Editing an antibody Fv against a bacterial ParE-like toxin

The target, a ParE-like toxin domain from a type II toxin-antitoxin system: MRLLETAKFQRLRKRLKDRQEHDALKEAVLRILEDPSAGKKLKGEFKDLLSYRFQVRGRARRLIYKRDGDTITLLSFGPRQGVYK

The starting Fv: VH: DVQLQESGPSLVKPSQTLSLTCSVTGDSIKGKDWSWIRKFPGNRLEYMGFVMSNGSTIYNPSLKSRISITRDTSKNQYYLDLNSVTTEDTATYYCANLARGYWGQGTLVTVSA VL: DIVLTQSPATLSVTPGNSVSLSCRASQSIRFFLHWYQQKSHESPRLLIKYASILASGIPSRFSGSGSGTDFTLSINSVETEDFGMYFCQQSLTPLATFGGGTKLEIK

In silico complex, binder last:
Amino acid sequence: MRLLETAKFQRLRKRLKDRQEHDALKEAVLRILEDPSAGKKLKGEFKDLLSYRFQVRGRARRLIYKRDGDTITLLSFGPRQGVYK
Amino acid sequence: DVQLQESGPSLVKPSQTLSLTCSVTGDSIKGKDWSWIRKFPGNRLEYMGFVMSNGSTIYNPSLKSRISITRDTSKNQYYLDLNSVTTEDTATYYCANLARGYWGQGTLVTVSA
Amino acid sequence: DIVLTQSPATLSVTPGNSVSLSCRASQSIRFFLHWYQQKSHESPRLLIKYASILASGIPSRFSGSGSGTDFTLSINSVETEDFGMYFCQQSLTPLATFGGGTKLEIK
């Protein structure tokens, strides 16, 4: 899969300072690249987006993405609250 | 199994247009991204550009207005046109889908008077 | 453009020994680095995806490591069919760039 990141995603990723958060995000991204259908389709105004659940030290996080053909676009990640654009 | 096969002339004169066809078997080209890549003498690889699943194209700026990549989904083919060639365009040309790791066998095109 | 520099240009090895091939990027490409093998008169063959993921059908003697700017392809106990060209490719940008290659040859 080809991977793209939005400007928002890049800012969120660059603000991560904890190694365990970086490693967890990397693993989540790799899972999606190997299986683009691993996320759950969102409903309502976000119906074209998918949400992949992952954890950092037992705390829940979401990775929000979309797929267009051979391309996956990463939009946001974080705790469930405020993860949407 | 997915196979990509380049076809077209092996010799092109300077200032002419180089035109190549990629025929894809074993999978549909619809909904996928398809690329042209060339390998110069001395093993340097250059990514020329690709056509996206929605039909949009992205081209290497070094090739600018000389390059055109198009497709015909009914024939399961996509194409390269490279205008105004010079001897510096002599290379082995590959069709490819890098997202899936598919490559054609490559075809050597020599640009010579 | 992101420049990928591979070293060494040529690597001579006796079958059964292990080797490591280097690819260095001119700026961080995070984990968006892929490795290919190309033998004479053959299509390039994807070996490693995203720095460390073994591609389908590739023997486990191949492995990849690294992130950022410094990446390594390792071949544990080289076999005679492993001789040929190896090159890296980055996918951080929409237009990929490639390393200059390492030729793996029999010593």
């Amino acid at each position: 899969m080809r991977l793209l990141e939005t400007a928002k995603f890049q800012r969120l990723r660059k603000r991560l300072k904890d190694r365990q958060e970086h490693d967890a995000l990397k693993e989540a991204v790799l899972r999606i690249l190997e299986d683009p259908s691993a996320g759950k389709k969102l409903k309502g105004e976000f119906k074209d987006l998918l949400s992949y659940r992952f954890q950092v030290r037992g705390r829940a996080r979401r990775l929000i993405y979309k797929r267009d053909g051979d391309t996956i676009t990463l939009l946001s990640f974080g705790p469930r609250q405020g993860v949407y654009k | 199994d997915v196979q990509l096969q380049e076809s077209g002339p092996s010799l092109v004169k300077p200032s002419q247009t180089l035109s190549l066809t990629c025929s894809v078997t074993g999978d549909s080209i619809k909904g996928k991204d398809w690329s042209w890549i060339r390998k110069f003498p001395g093993n340097r690889l250059e990514y020329m550009g690709f056509v996206m699943s929605n039909g949009s194209t992205i081209y290497n700026p070094s090739l600018k207005s000389r390059i055109s990549i198009t497709r015909d989904t009914s024939k399961n083919q996509y194409y390269l046109d490279l205008n105004s060639v010079t001897t510096e365009d002599t290379a082995t040309y590959y069709c490819a889908n890098l997202a899936r790791g598919y490559w054609g066998q490559g075809t050597l095109v020599t640009v010579s008077a | 453009d992101i420049v990928l520099t591979q070293s060494p240009a040529t690597l001579s090895v006796t079958p059964g020994n292990s080797v490591s091939l280097s690819c260095r990027a001119s700026q961080s490409i995070r984990f968006f680095l892929h490795w290919y093998q190309q033998k004479s008169h053959e299509s390039p063959r994807l070996l490693i995806k995203y720095a460390s993921i073994l591609a389908s059908g590739i023997p486990s003697r191949f492995s990849g490591s690294g992130s950022g700017t410094d990446f390594t392809l390792s071949i544990n106990s080289v076999e005679t069919e492993d001789f040929g060209m190896y090159f890296c490719q980055q996918s951080l940008t929409p237009l990929a760039t490639f390393g200059g290659g390492t030729k793996l040859e029999i010593k």

The site spans the target's N-terminal residues M1 to E5, helical residues between Q10 and L33, and the turn and flanking strands from D68 to L74. H: and L: mark the antibody's heavy and light chains, each numbered sequentially, and unprefixed residues are the target's. All structures and outcomes here are computed, not measured. Each mutant is compared with the template, the best design so far.

1. The edits are H:S53A, H:A99D and L:R30Y. H:S53 grazes D68 and G69, H:A99 lies against M1 and D70 with a backbone hydrogen bond to M1, and L:R30 forms a salt bridge with E5 while resting on R13. Predicted binding is greatly reduced. No reliable pose emerges. An aspartate beside D70 could be repelled, but the edits cannot be separated.

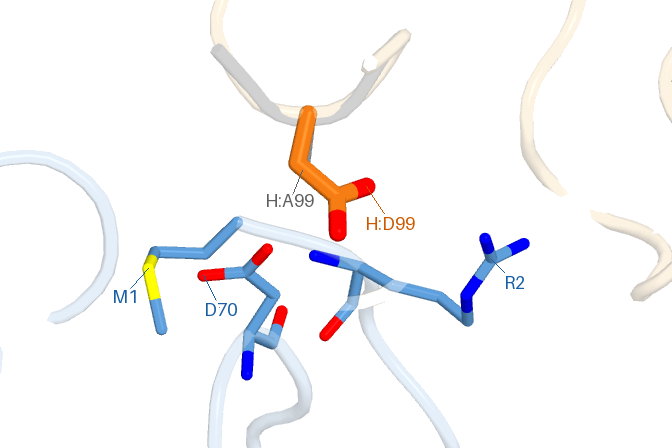
H:A99D laid onto the template's pose near M1, R2 and D70, with the old side chain gray, the new one orange and target residues blue. These views use one predicted model apiece and draw its polar contacts as dashes; the text goes by what most predictions agree on, which may be fewer bonds.

2. H:D33S changes a CDR-H1 aspartate that pairs with R2 and hydrogen-bonds to T71 and, through backbone, to D70, despite their shared charge. This is expected to hurt. The serine makes no steady contact, probably leaving R2 without an acidic partner in this template.

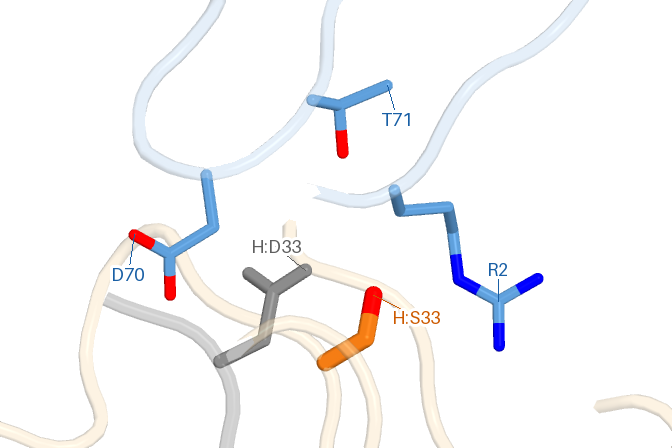
H:D33S with R2, D70 and T71.

3. H:D33I, L:R30S and L:F32N replace the salt-bridge partners of R2 and E5, along with a ring that rests on L3. The mutant is a much poorer predicted binder. Its placement is uncertain, and giving up charge pairing and hydrophobic contact together may simply cost too much.

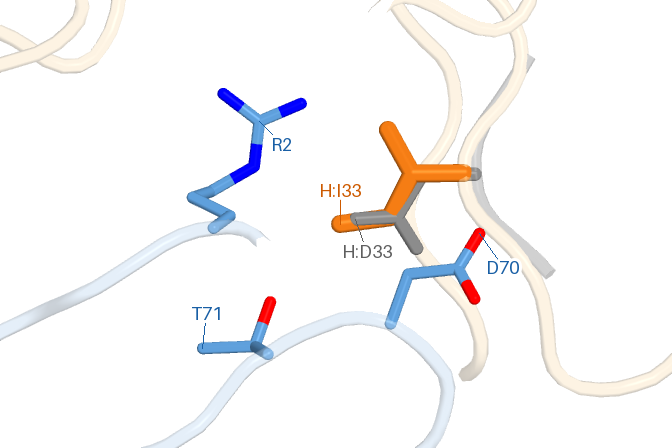
H:D33I laid onto the template's pose, with R2, D70 and T71.

4. L:F31L alters a CDR-L1 phenylalanine lying against K26 and L30 on a target helix. Predicted binding drops sharply, and the model cannot settle on a pose. Leucine is still hydrophobic, so the ring's size and flat shape seem to matter here.

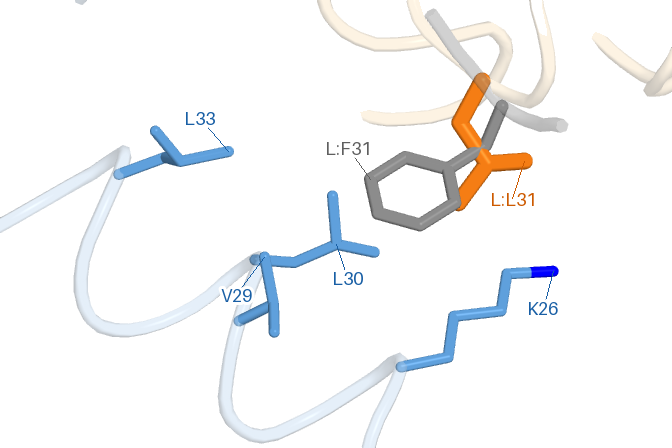
L:F31L with K26, V29, L30 and L33.

5. L:Y50L changes the CDR-L2 tyrosine that covers L30 and L33 and hydrogen-bonds to the M1 backbone. The edit is expected to hurt badly. There is no dependable pose to inspect, but leucine lacks both the broad ring and the hydroxyl, and either could matter.

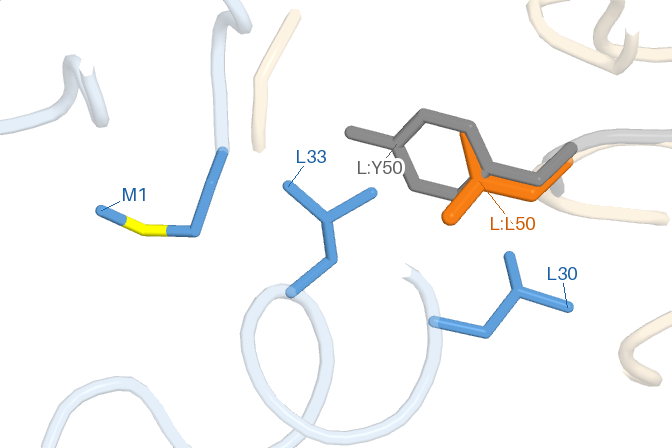
L:Y50L laid onto the template's pose, with M1, L30 and L33.

6. H:R100N and L:R30Q neutralize arginines that pair with D70 and E5, while lying near R67 and R13 respectively. The result is a far poorer predicted binder, with no convincing pose. Losing the salt bridges presumably outweighs any relief from like charges.

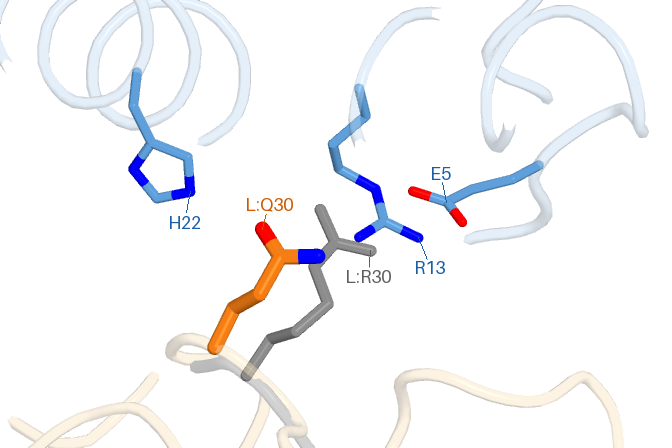
L:R30Q with E5, R13 and H22.

7. This mutant combines H:F50D, L:R30Y and L:L92T. H:F50 rests on R2, L:R30 pairs with E5 beside R13, and L:L92 has no steady contact. Predicted binding is improved, and this becomes the template. H:D50 forms a salt bridge with R2. L:Y30 lies against R13, L25 and K26 and hydrogen-bonds to the backbone of H22 and K26. L:T92 meets E5 through a backbone-to-backbone hydrogen bond. Each change is plausible, though none is isolated. L:R30Y also appears in mutant 1, so its company evidently matters.

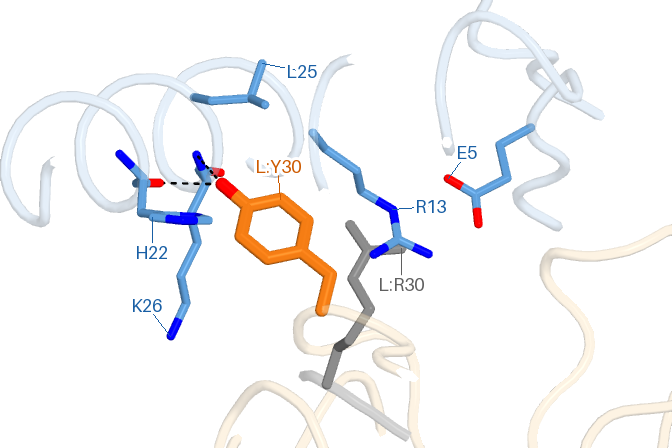
L:R30Y with E5, R13, H22, L25 and K26.

8. H:N97H and L:Y30N change a CDR-H3 asparagine that now only brushes D70, and the tyrosine lying against R13, L25 and K26. Predicted binding is severely reduced, and the pose becomes unreliable. Asparagine is probably too small to replace the ring, although histidine could also crowd the D70 turn.

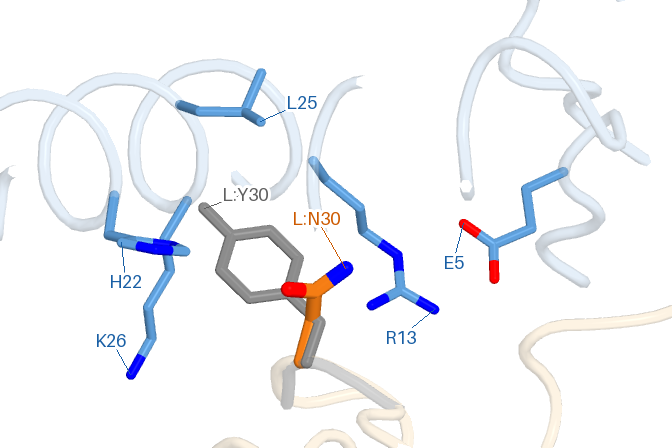
L:Y30N laid onto the template's pose, with E5, R13, H22, L25 and K26.

9. L:Y30R and L:F32L replace that same tyrosine and a phenylalanine now touching L3, E5 and L74. Together they are expected to hurt. The arginine regains E5 but sits by the positive R13 and misses L25 and K26, while the leucine reaches only L3. The restored salt bridge apparently cannot make up for the lost aromatic contacts.

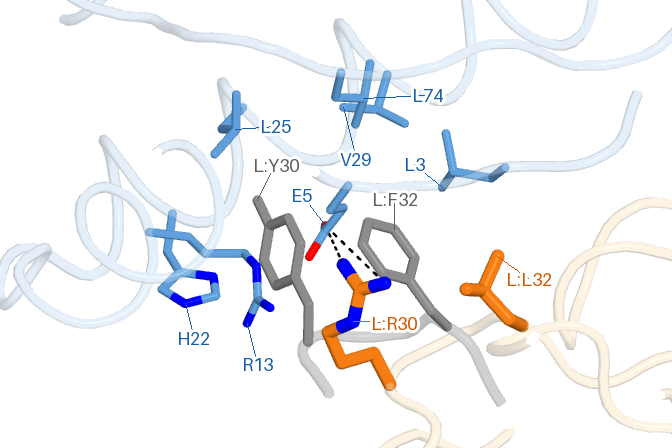
L:Y30R and L:F32L with L3, E5, R13, H22, L25, V29 and L74.

10. L:S28D edits a CDR-L1 serine that hydrogen-bonds to R13. The mutant is a better predicted binder and becomes the template. The aspartate forms a salt bridge with R13, leans on K14 and makes a backbone hydrogen bond with Q10. The gain belongs to this edit alone, and likely comes from placing a negative charge against a basic stretch of helix.

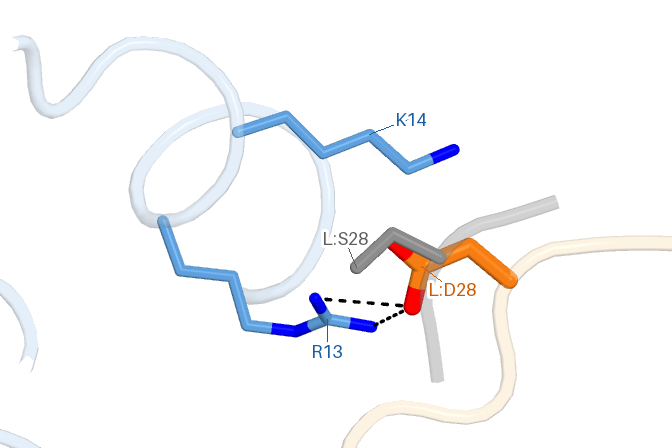
L:S28D with R13 and K14.

11. Here H:D33S is paired with L:T93V. H:D33 contacts R2 and T71, and L:T93 just grazes L4. The pair is expected to help, and both edits are carried forward. H:S33 hydrogen-bonds to D70, and H:G31, H:S53 and H:N97 gain hydrogen bonds to the same turn, though H:R100 loses its salt bridge there. L:V93 only skims E5, Q10 and R13. The likely difference from mutant 2 is that H:D50 now serves R2, freeing position 33 to suit D70.

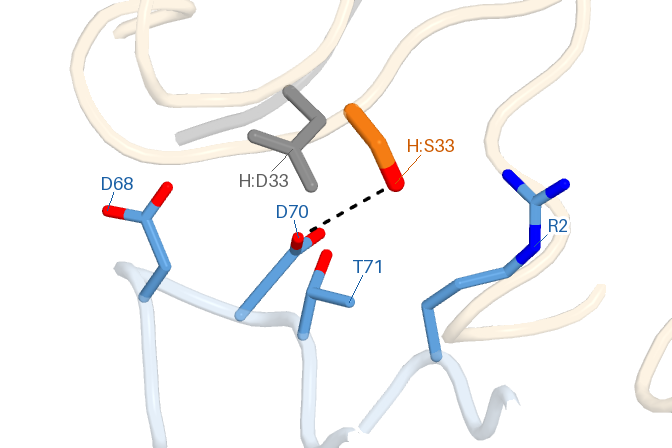
H:D33S with R2, D68, D70 and T71.

12. H:N54Q and L:Y30V alter a CDR-H2 asparagine at the edge of D68 and the tyrosine spanning R13, L25 and K26. Predicted binding falls steeply. The glutamine finds no lasting contact, and the valine touches only R13, losing the hydrogen bonds to H22 and K26. The missing ring is the likelier cause, although this mutant does not isolate it.

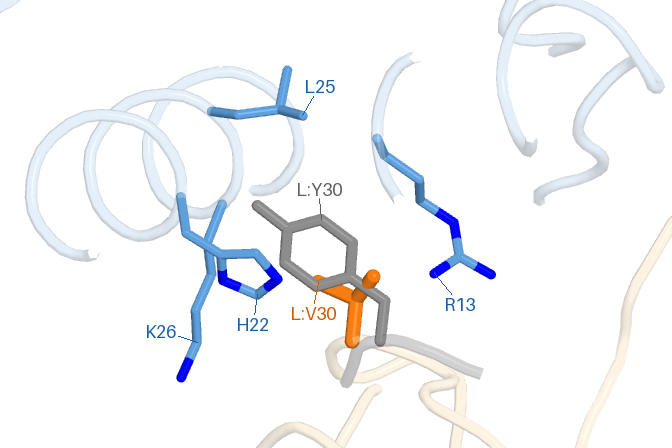
L:Y30V with R13, H22, L25 and K26.

13. H:S33D swaps the serine that hydrogen-bonds to D70 back to aspartate. Predicted binding is reduced. The contacts with R2 and T71 return, as does the H:R100 salt bridge, but H:G31, H:S53 and H:N97 lose hydrogen bonds to the turn. This isolates serine as the preferred residue in this template, probably because another acid adds little for R2 and sits poorly near D70.

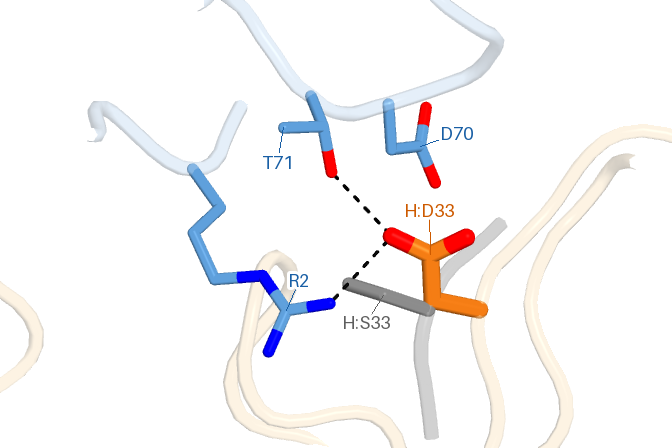
H:S33D with R2, D70 and T71.

14. L:S91L enlarges a CDR-L3 serine in light contact with R2, L3 and L4. This gives a poorer predicted binder. The leucine only brushes L3, while the hydrogen bonds from L:T92 to E5 and from H:N97 to D70 disappear. Its branched bulk may push the loop off the target's strand.

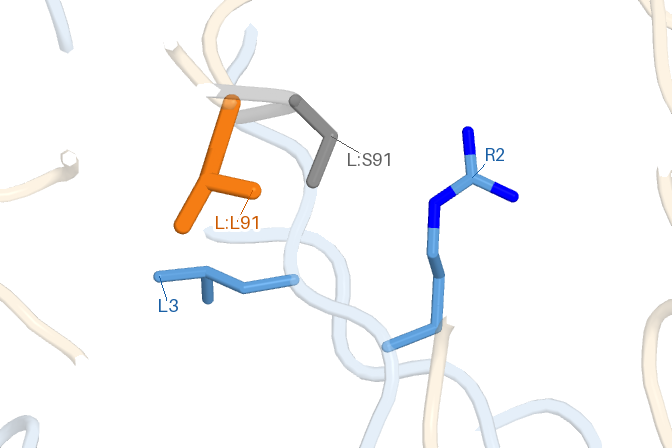
L:S91L with R2 and L3.

15. L:S91M puts methionine in place of the same serine beside R2, L3 and L4. Predicted binding is essentially unchanged, so the template stays. Methionine keeps those light contacts, and the L:T92 bond to E5 survives, although the H:N97 bond is again lost. A flexible, unbranched chain seems to fit where leucine does not, without adding anything useful.

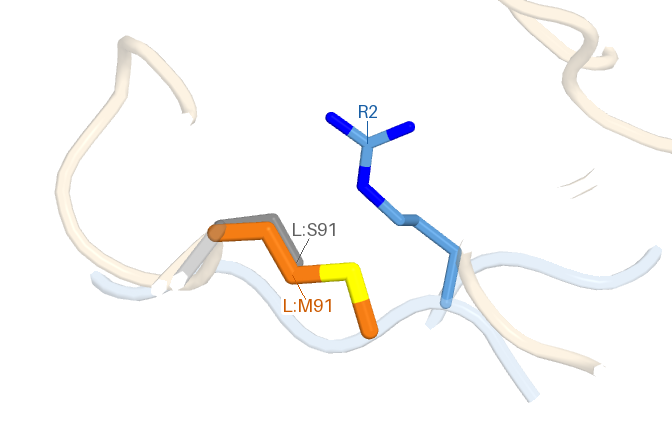
L:S91M with R2.

The best design is mutant 11, a far better predicted binder than the start, with a confidently modelled interface. It carries H:D33S, H:F50D, L:S28D, L:R30Y, L:L92T and L:T93V.

Its sequence: VH: DVQLQESGPSLVKPSQTLSLTCSVTGDSIKGKSWSWIRKFPGNRLEYMGDVMSNGSTIYNPSLKSRISITRDTSKNQYYLDLNSVTTEDTATYYCANLARGYWGQGTLVTVSA VL: DIVLTQSPATLSVTPGNSVSLSCRASQDIYFFLHWYQQKSHESPRLLIKYASILASGIPSRFSGSGSGTDFTLSINSVETEDFGMYFCQQSTVPLATFGGGTKLEIK

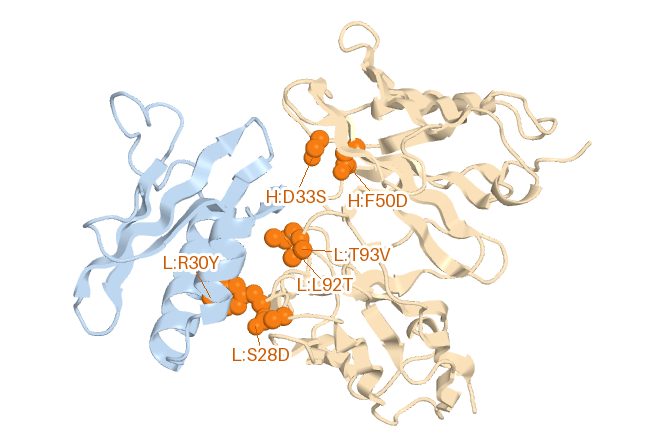
The final complex, with the target pale blue, the binder pale orange and side chains that differ from the start as orange spheres.

So what does this target want? The predictions favor acidic partners for its arginines, with H:D50 at R2 and L:D28 at R13. Once R2 is paired, they favor a small, neutral hydrogen-bonding residue at H:33, working with H:G31, H:S53 and H:N97 to hold the D68 to D70 turn. Along the N-terminal segment, H:A99 and L:T92 make backbone hydrogen bonds with M1 and E5.

The predictions also favor aromatic rings over the hydrophobic surface: L:F31 against K26, V29 and L30, and L:Y50 against L3 and L33. L:Y30 against R13, L25 and K26, and L:F32 against L3, look worth keeping too, though they are only changed alongside other edits.

Avoid trading those rings for smaller side chains, putting leucine at L:91, or leaving R2 without an acid. Extra negative charge beside D70 looks unfavorable once R2 has its partner, so judge any edit at H:33 together with what occupies H:50.